Designing a nanobody against NudF

A proline in a loop of NudF, from Lactobacillaceae, is the landmark of this site: the starting nanobody gathers three aromatic side chains around it.

Target: MILAGTSRPKCYLYCTRLTRRRATFCGKLSIVYEMRGLDAVLAPLTNRGKIISEKEVFQGRIFSVSQRQIHTPDGLTVERDVVTHIPAVVVLALTPDRQQALLNVEYRAGINAESYSLPAGLLDPGETALEAAVREVKEETGYVLTQPQAMTQVSTSEGFSSETNTLAWGIVDPNDRGHQHFDRDEFVNSKLVPFTDIVAAVKDGTIHAGQAVAAVTYYLSFLQK

Starting nanobody: QVQLQESGGGLVQAGGSLRLSCAVSGSTFGILYTGWYRQAPGKQREFVASIALGSRLFYRDSVKGRFTISRDNAKNTVYLQMNSLKPEDTAVYYCNANGVDYEEPGAEVDYWGQGTQVTVSS

Folding the sequences together gives this model.
């Protein structure tokens, strides 16, 4: 799919069923069934909001805050605070038999508490999400992620933040653990644990990091056999 | 749109120094990284250095300790100070700005300058 609004066409994160739009961009195939997307079911509004002006008001370490003036589709002008955030990856790292997965626990300043999660981190410049997945698993846990694959990409708080997380998964050899290498201001405790324990913790709310919940449930729903 | 204009390239002997400049103009909303890539003849474009929001610095391993990236926000300019230059540093150096594509959620956008030649003679 070639997306409007930039001079550079982008590829899909993953393939889905062919749609009429995909058939147009990818050339014609001899396929008799109709291709469908959500816009065939419910079309977006044609008169979307328009950014009139913007001013950066804060620059932090991993995000910035700007104030936008927006002309809304219903004729109002509103001010919105918007966060521009470095994107991240979250990794479900499984043993080959799928019986164990890497679990992290670390202090999270945003909730001022220890939080159970999966290996995760911000993308470095020029790094793909899957390259970041391999790097972050190695740095945080000492394991080597192989066969990395994307599940999907999620927005974390799209009402005000650009932050996206790529949910990825892959394989770690439980017998091949090297040295952990933490960033200087980071401490992470990690361990291979039964995947069923992670699933139970997602179900009962012990794991409440949204991206970790999303990765586990996406895997269970669409990828696990 | 972001516009990027490089300057400061040239010919220098091995062991010498150059300072590249990238003037950044236009709307910078959504930009997360500004930095430098390079491309030698017959090779793929490769990352050199970048400065992120909050002034975090990133370097290709082969240039660490020799190159320093910096930013002057008052001038909207990013610099690459290149010291102890080697013949293998010879390339066209491109300024890059990378960030969020607000017209396609979840996508990124790159802006590129036209490049400036750096040639290091042995």
């Amino acid at each position: 799919m070639i997306l409007a609004g930039t001079s550079r066409p982008k590829c899909y994160l993953y393939c889905t069923r062919l749609t009429r739009r995909r058939a147009t961009f990818c050339g014609k195939l001899s396929i008799v069934y109709e291709m469908r997307g959500l816009d065939a079911v419910l079309a977006p509004l044609t008169n979307r909001g328009k950014i009139i002006s913007e001013k950066e008001v804060f620059q932090g370490r991993i995000f910035s805050v700007s104030q936008r003036q927006i002309h809304t589709p219903d004729g109002l002008t509103v001010e919105r605070d918007v966060v521009t955030h470095i994107p991240a990856v979250v990794v479900l790292a499984l043993t080959p038999d799928r019986q164990q997965a890497l679990l992290n626990v670390e202090y999270r300043a945003g909730i001022n508490a220890e939080s159970y999660s999966l290996p995760a981190g911000l993308l470095d410049p020029g790094e793909t999400a899957l390259e970041a997945a391999v790097r972050e698993v190695k740095e945080e846990t000492g394991y080597v992620l192989t066969q990395p694959q994307a599940m999907t990409q999620v927005s974390t708080s799209e009402g005000f933040s650009s932050e996206t997380n790529t949910l990825a998964w892959g394989i770690v050899d439980p017998n091949d653990r090297g040295h952990q290498h933490f960033d200087r201001d980071e401490f992470v405790n990690s361990k291979l644990v039964p995947f069923t324990d992670i699933v139970a913790a997602v179900k009962d709310g012990t794991i409440h990091a949204g991206q970790a919940v999303a990765a586990v449930t996406y895997y269970l729903s669409f990828l696990q056999k | 749109q972001v516009q990027l204009q490089e300057s400061g390239g040239g010919l220098v002997q091995a062991g010498g120094s150059l300072r590249l400049s990238c003037a950044v103009s236009g709307s910078t909303f959504g930009i997360l990284y500004t930095g430098w890539y390079r491309q030698a003849p017959g090779k793929q474009r490769e990352f050199v250095a970048s400065i992120a929001l909050g002034s975090r610095l990133f370097y290709r391993d082969s240039v660490k300790g020799r190159f320093t990236i910096s930013r002057d926000n008052a001038k909207n300019t990013v610099y690459l100070q290149m010291n102890s230059l080697k013949p293998e540093d010879t390339a066209v150096y491109y300024c890059n700005a990378n960030g969020v594509d607000y017209e396609e959620p979840g996508a990124e956008v790159d802006y590129w300058g036209q490049g400036t030649q750096v040639t290091v003679s042995s």

All structures and binding changes here are computed, not measured. Numbering is sequential along each chain, with no antibody scheme. Edits always refer to the binder, and each trial is made on the working design, the best so far.

If F58Y were the only edit, would predicted binding stay the same? Result: no, it would fall sharply. Phe58 in CDR2 rests against the target's Asp124 and Pro125, whereas the tyrosine variant finds no reliable placement. The added hydroxyl may be hard to accommodate there.

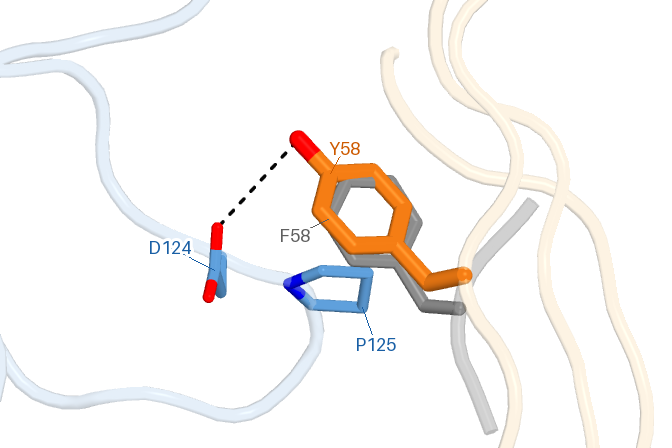
F58Y beside target Asp124 and Pro125, with the old side chain gray, the new one orange and target residues blue. Dashes in these pictures mark polar contacts in a single prediction; the text follows the consensus of the predictions, so the two can differ.

True or false: together, Y33I, G54S and D110Y change predicted binding very little. Result: false, it deteriorates greatly. Tyr33 in CDR1 contacts the target's Ile86 and Pro125 and hydrogen-bonds to its Leu123 backbone. Gly54 in CDR2 bonds to the target's Gly60, backbone to backbone, while Asp110 in CDR3 has no steady partner. The variant's position is uncertain, and no single edit can be blamed.

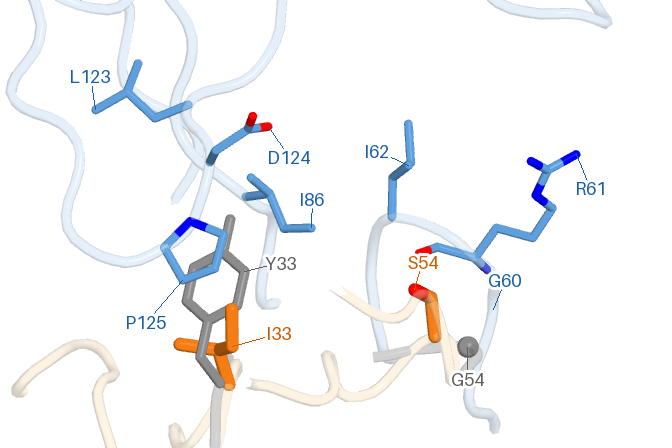
G54S and Y33I, overlaid on the earlier pose, near target Gly60, Ile86, Leu123 and Pro125.

Is the variant with E103N, A107D and D110Q predicted to bind more strongly or more weakly? Result: far more weakly. Of these CDR3 residues, only Glu103 reaches the target, grazing Arg48, yet the variant cannot be placed confidently. The old contacts do not explain this.

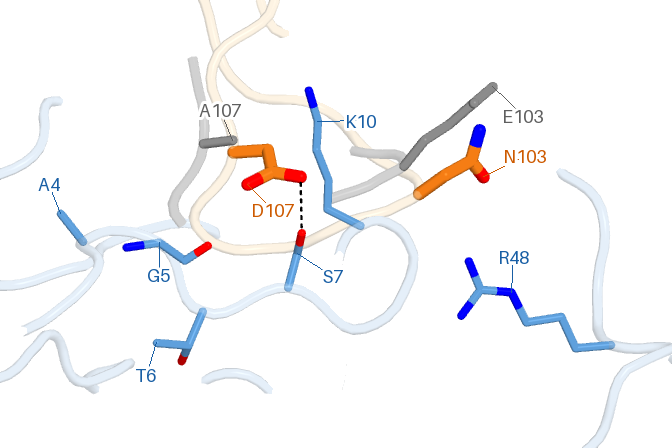
E103N and A107D near target Lys10 and Arg48.

Does L32S make the nanobody a weaker binder in the prediction? Result: yes, much weaker. Leu32 in CDR1 lies across the target's Thr84, His85 and Ile86, and with serine no dependable pose emerges. A small polar side chain probably cannot replace that hydrophobic cover.

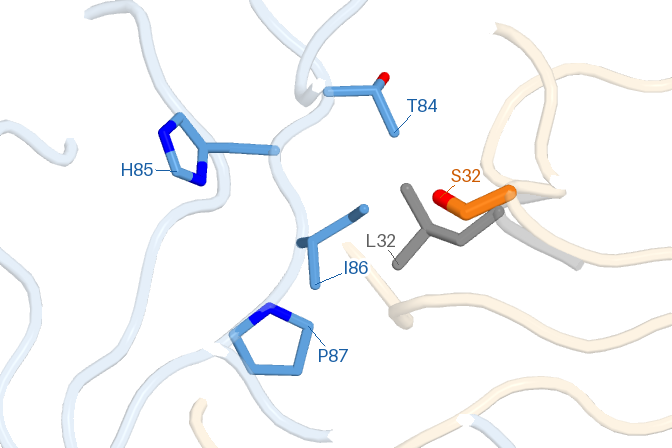
L32S, overlaid on the earlier pose, beside target Thr84, His85, Ile86 and Pro87.

Does E108H weaken or strengthen the modelled association? Result: it strengthens it. Glu108 in CDR3 has no lasting contact, but histidine settles against the target's Pro87. Its flat ring likely suits proline better than a charged carboxylate does. E108H joins the working design.

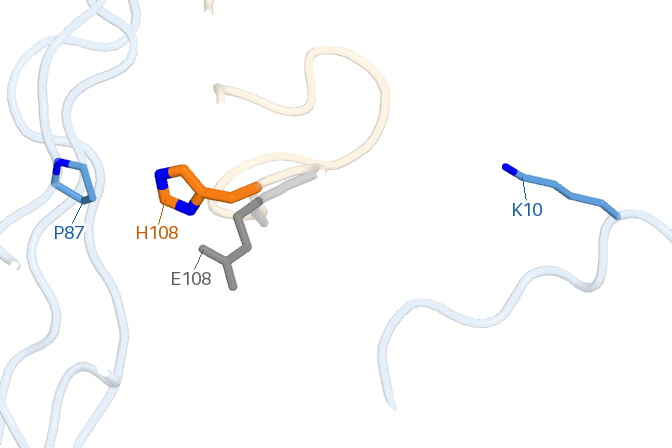
E108H near target Lys10 and Pro87.

Is the F29R version predicted to be a better binder than the working design? Result: no, a far poorer one. Phe29 in CDR1 leans on the target's Glu54 and Arg68, while the arginine variant has no trustworthy pose. Arginine might seem a partner for Glu54, but losing the ring and putting positive charge near Arg68 may cost more.

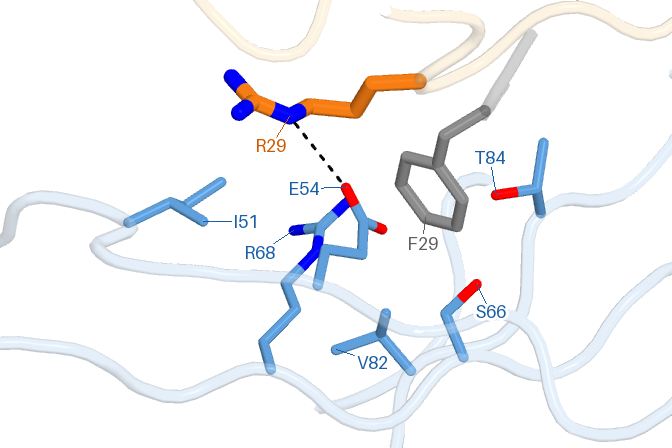
F29R near target Glu54, Ser66 and Arg68.

If Y33F, L53I and G106L were made together, would predicted binding stay the same? Result: no, it would increase. Phe33 gives up tyrosine's hydrogen bond to the target's Leu123 and sits on Ile86 and Pro125. In CDR2, Leu53 touches the target's Gln59 and Phe63; Ile53 makes a backbone hydrogen bond to Gln59 and contacts Ile62, Phe63, Ser64 and Ile86. In CDR3, Leu106 keeps glycine's backbone bond to the target's Gln153 and adds packing against Gln153 and Thr164.

Broader nonpolar contact plausibly outweighs the lost hydrogen bonds, which include those from the binder's Gly54 and Tyr102. The edits cannot be credited separately, and all three are carried forward.

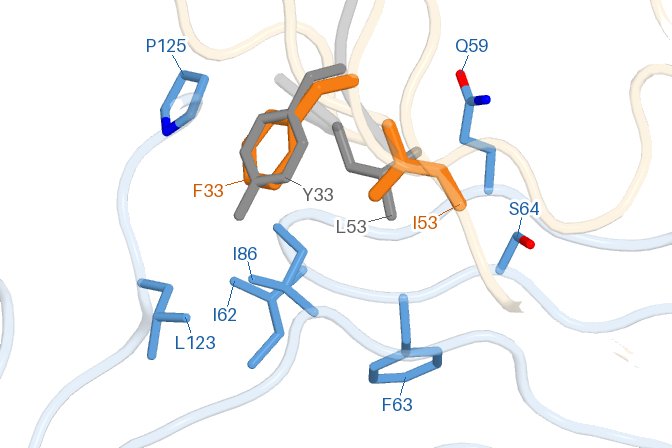
L53I and Y33F among target Gln59, Ile62, Phe63, Ile86 and Pro125.

True or false: G30I changes predicted binding very little. Result: false, it declines. Gly30 in CDR1 only brushes the target's Thr84. Isoleucine presses against it, but the binder's Leu32 loses that contact and Phe29 leaves the target's Glu54 and Lys55. Despite some new contacts elsewhere, the added bulk seems to displace useful neighbours.

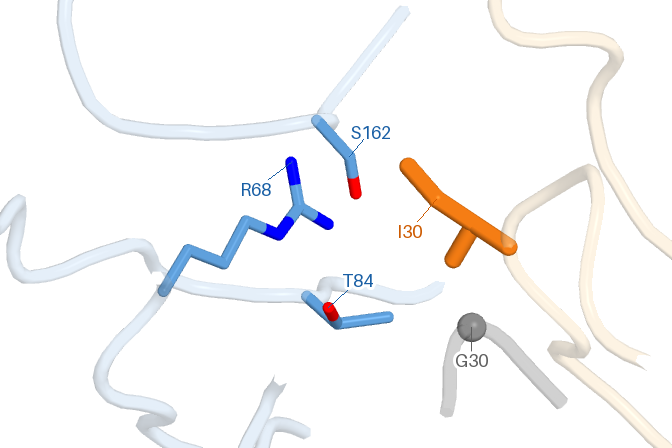
G30I near target Arg68, Thr84 and Ser162.

Is the S50W variant a stronger or weaker binder in the model? Result: much weaker. Serine and tryptophan at this CDR2 position both touch the target's Pro125. With tryptophan, however, the framework's Phe47 loses that proline, and Ile53 its bond to the target's Gln59. The large ring probably crowds an already filled space.

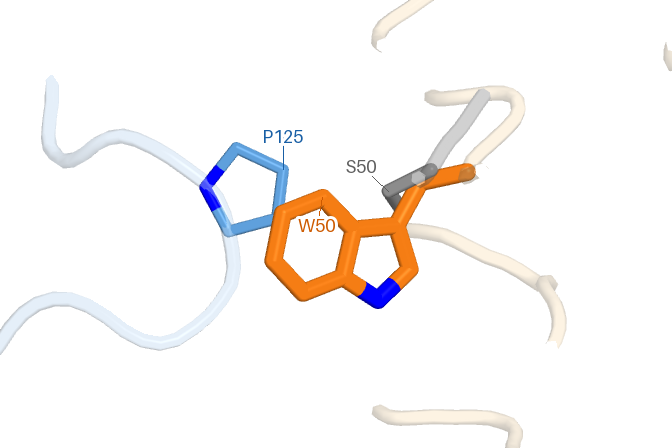
S50W beside target Pro125.

Does F33L weaken predicted binding? Result: yes, greatly. Phe33 spans the target's Ile86 and Pro125, whereas leucine retains only Pro125, and the binder's Ile53 also loses Ile86. An aromatic ring appears to bridge the two loops as a smaller aliphatic side chain cannot.

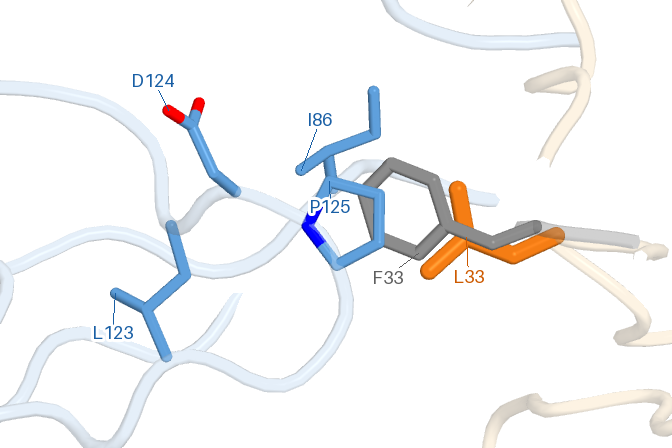
F33L near target Ile86 and Pro125.

Does I53Y weaken or strengthen the computed association? Result: it weakens it. Tyrosine stays against the target's Gln59, Phe63 and Ser64 and reaches Thr84, but loses Ile62, Ile86 and the backbone bond to Gln59. Compact isoleucine seems to fit this hydrophobic patch better.

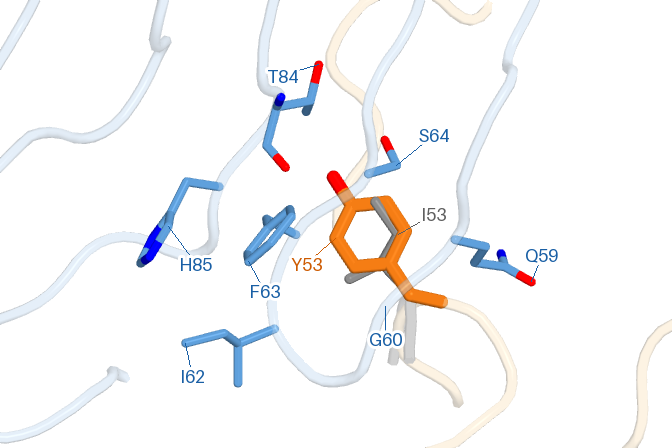
I53Y among target Gln59, Ile62, Phe63, Ser64 and Thr84.

Is the A52I version expected to bind better than the working design? Result: no, worse. Ala52 in CDR2 just skims the target's Ile86, while isoleucine contacts both Ile86 and Pro125. Yet the binder's Phe29 and Tyr102 lose the target's Lys55 and Ile51, respectively, suggesting that the extra bulk shifts the fit.

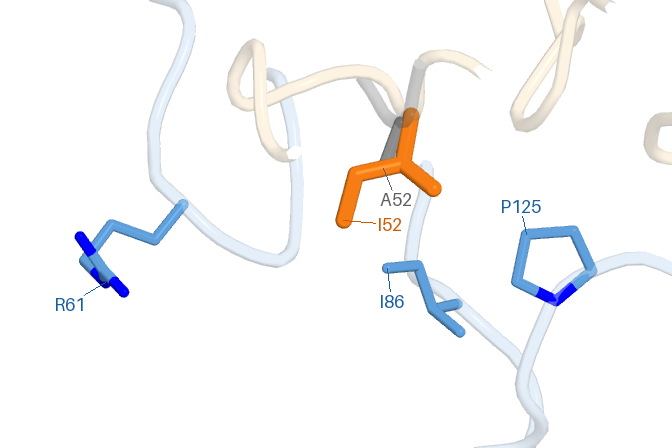
A52I near target Arg61, Ile86 and Pro125.

If N98Y were the only difference, would predicted binding stay the same? Result: no, it would rise. Asn98 in CDR3 has no steady partner, and tyrosine only grazes the target's Pro87 and Leu123, while the binder's Phe33 picks up Asp124. Such light contacts do not fully explain the gain. N98Y enters the working design.

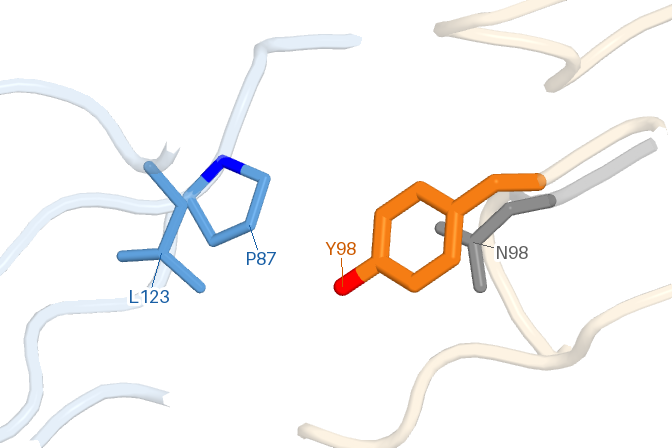
N98Y near target Pro87 and Leu123.

True or false: L32Y, F33Y and Y102S together leave predicted binding nearly unchanged. Result: false, it worsens. Tyr32 adds the target's Pro87 to leucine's contacts, and Tyr33 regains the bond to the Leu123 backbone. In CDR3, however, Ser102 loses tyrosine's packing and hydrogen bond with the target's Arg68, and the binder's Ile53 and Val100 also shed contacts. Losing the ring beside arginine may matter, but no edit is isolated.

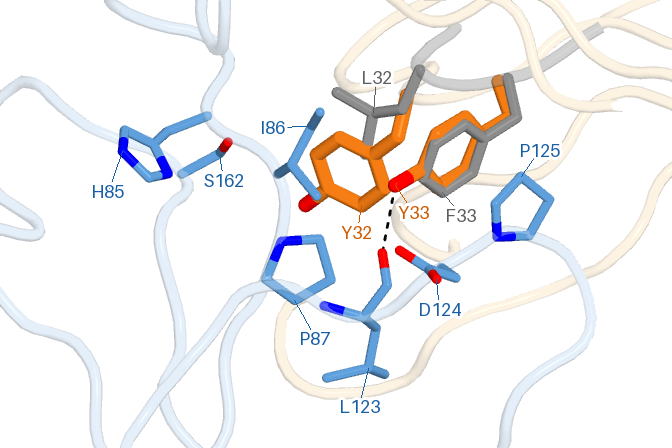
L32Y and F33Y near target Ile86, Pro87, Leu123 and Pro125.

Is the T34I variant predicted to bind more strongly or more weakly? Result: neither, it is about on par. Neither side chain at this CDR1 position steadily touches the target, and polar contacts gained and lost elsewhere may cancel. The working design keeps Thr34.

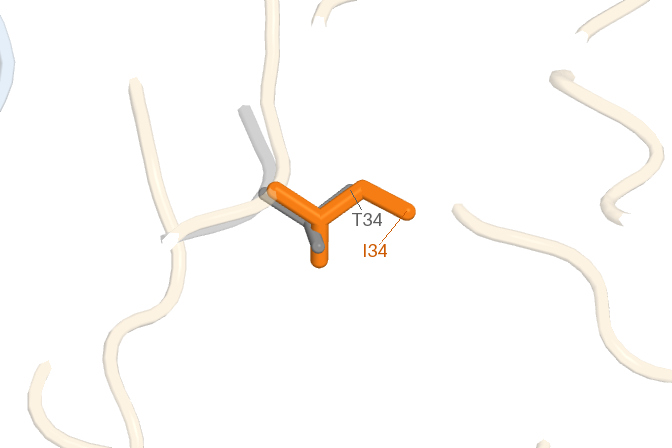
T34I, with no target residue close enough to be drawn.

The best design overall carries Y33F, L53I, N98Y, G106L and E108H. It has a confidently modelled interface and is predicted to bind far better than the starting nanobody.

Final nanobody: QVQLQESGGGLVQAGGSLRLSCAVSGSTFGILFTGWYRQAPGKQREFVASIAIGSRLFYRDSVKGRFTISRDNAKNTVYLQMNSLKPEDTAVYYCNAYGVDYEEPLAHVDYWGQGTQVTVSS

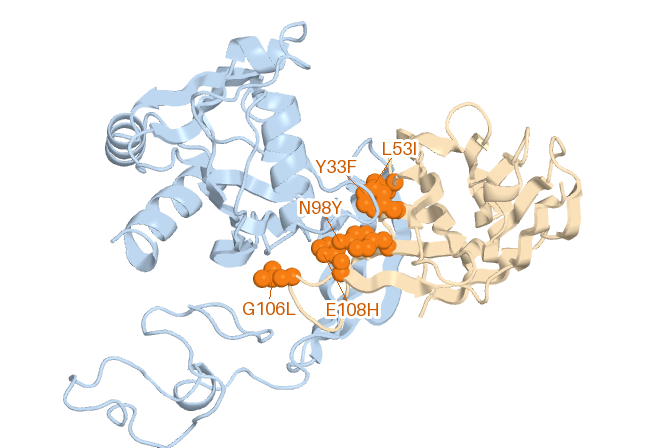
The final complex, with the target pale blue, the binder pale orange and side chains that differ from the start as orange spheres.

Against this target, the predictions favor snug, mostly hydrophobic packing. Around the target's Pro125, they favor phenylalanine at binder positions 33 and 58, alongside Phe47, with small residues at 50 and 52. Leu32 covers the target's Thr84 to Ile86, Ile53 fits the patch around Phe63, and Phe29 rests by Glu54. In CDR3 they favor histidine at 108 and tyrosine at 98 near the target's Pro87; Leu106 by Gln153 and Tyr102 by Arg68 are supported only by combined edits. They disfavor added bulk at 30, 50 and 52, tyrosine at 53 or 58, arginine at 29, serine at 32 and leucine at 33.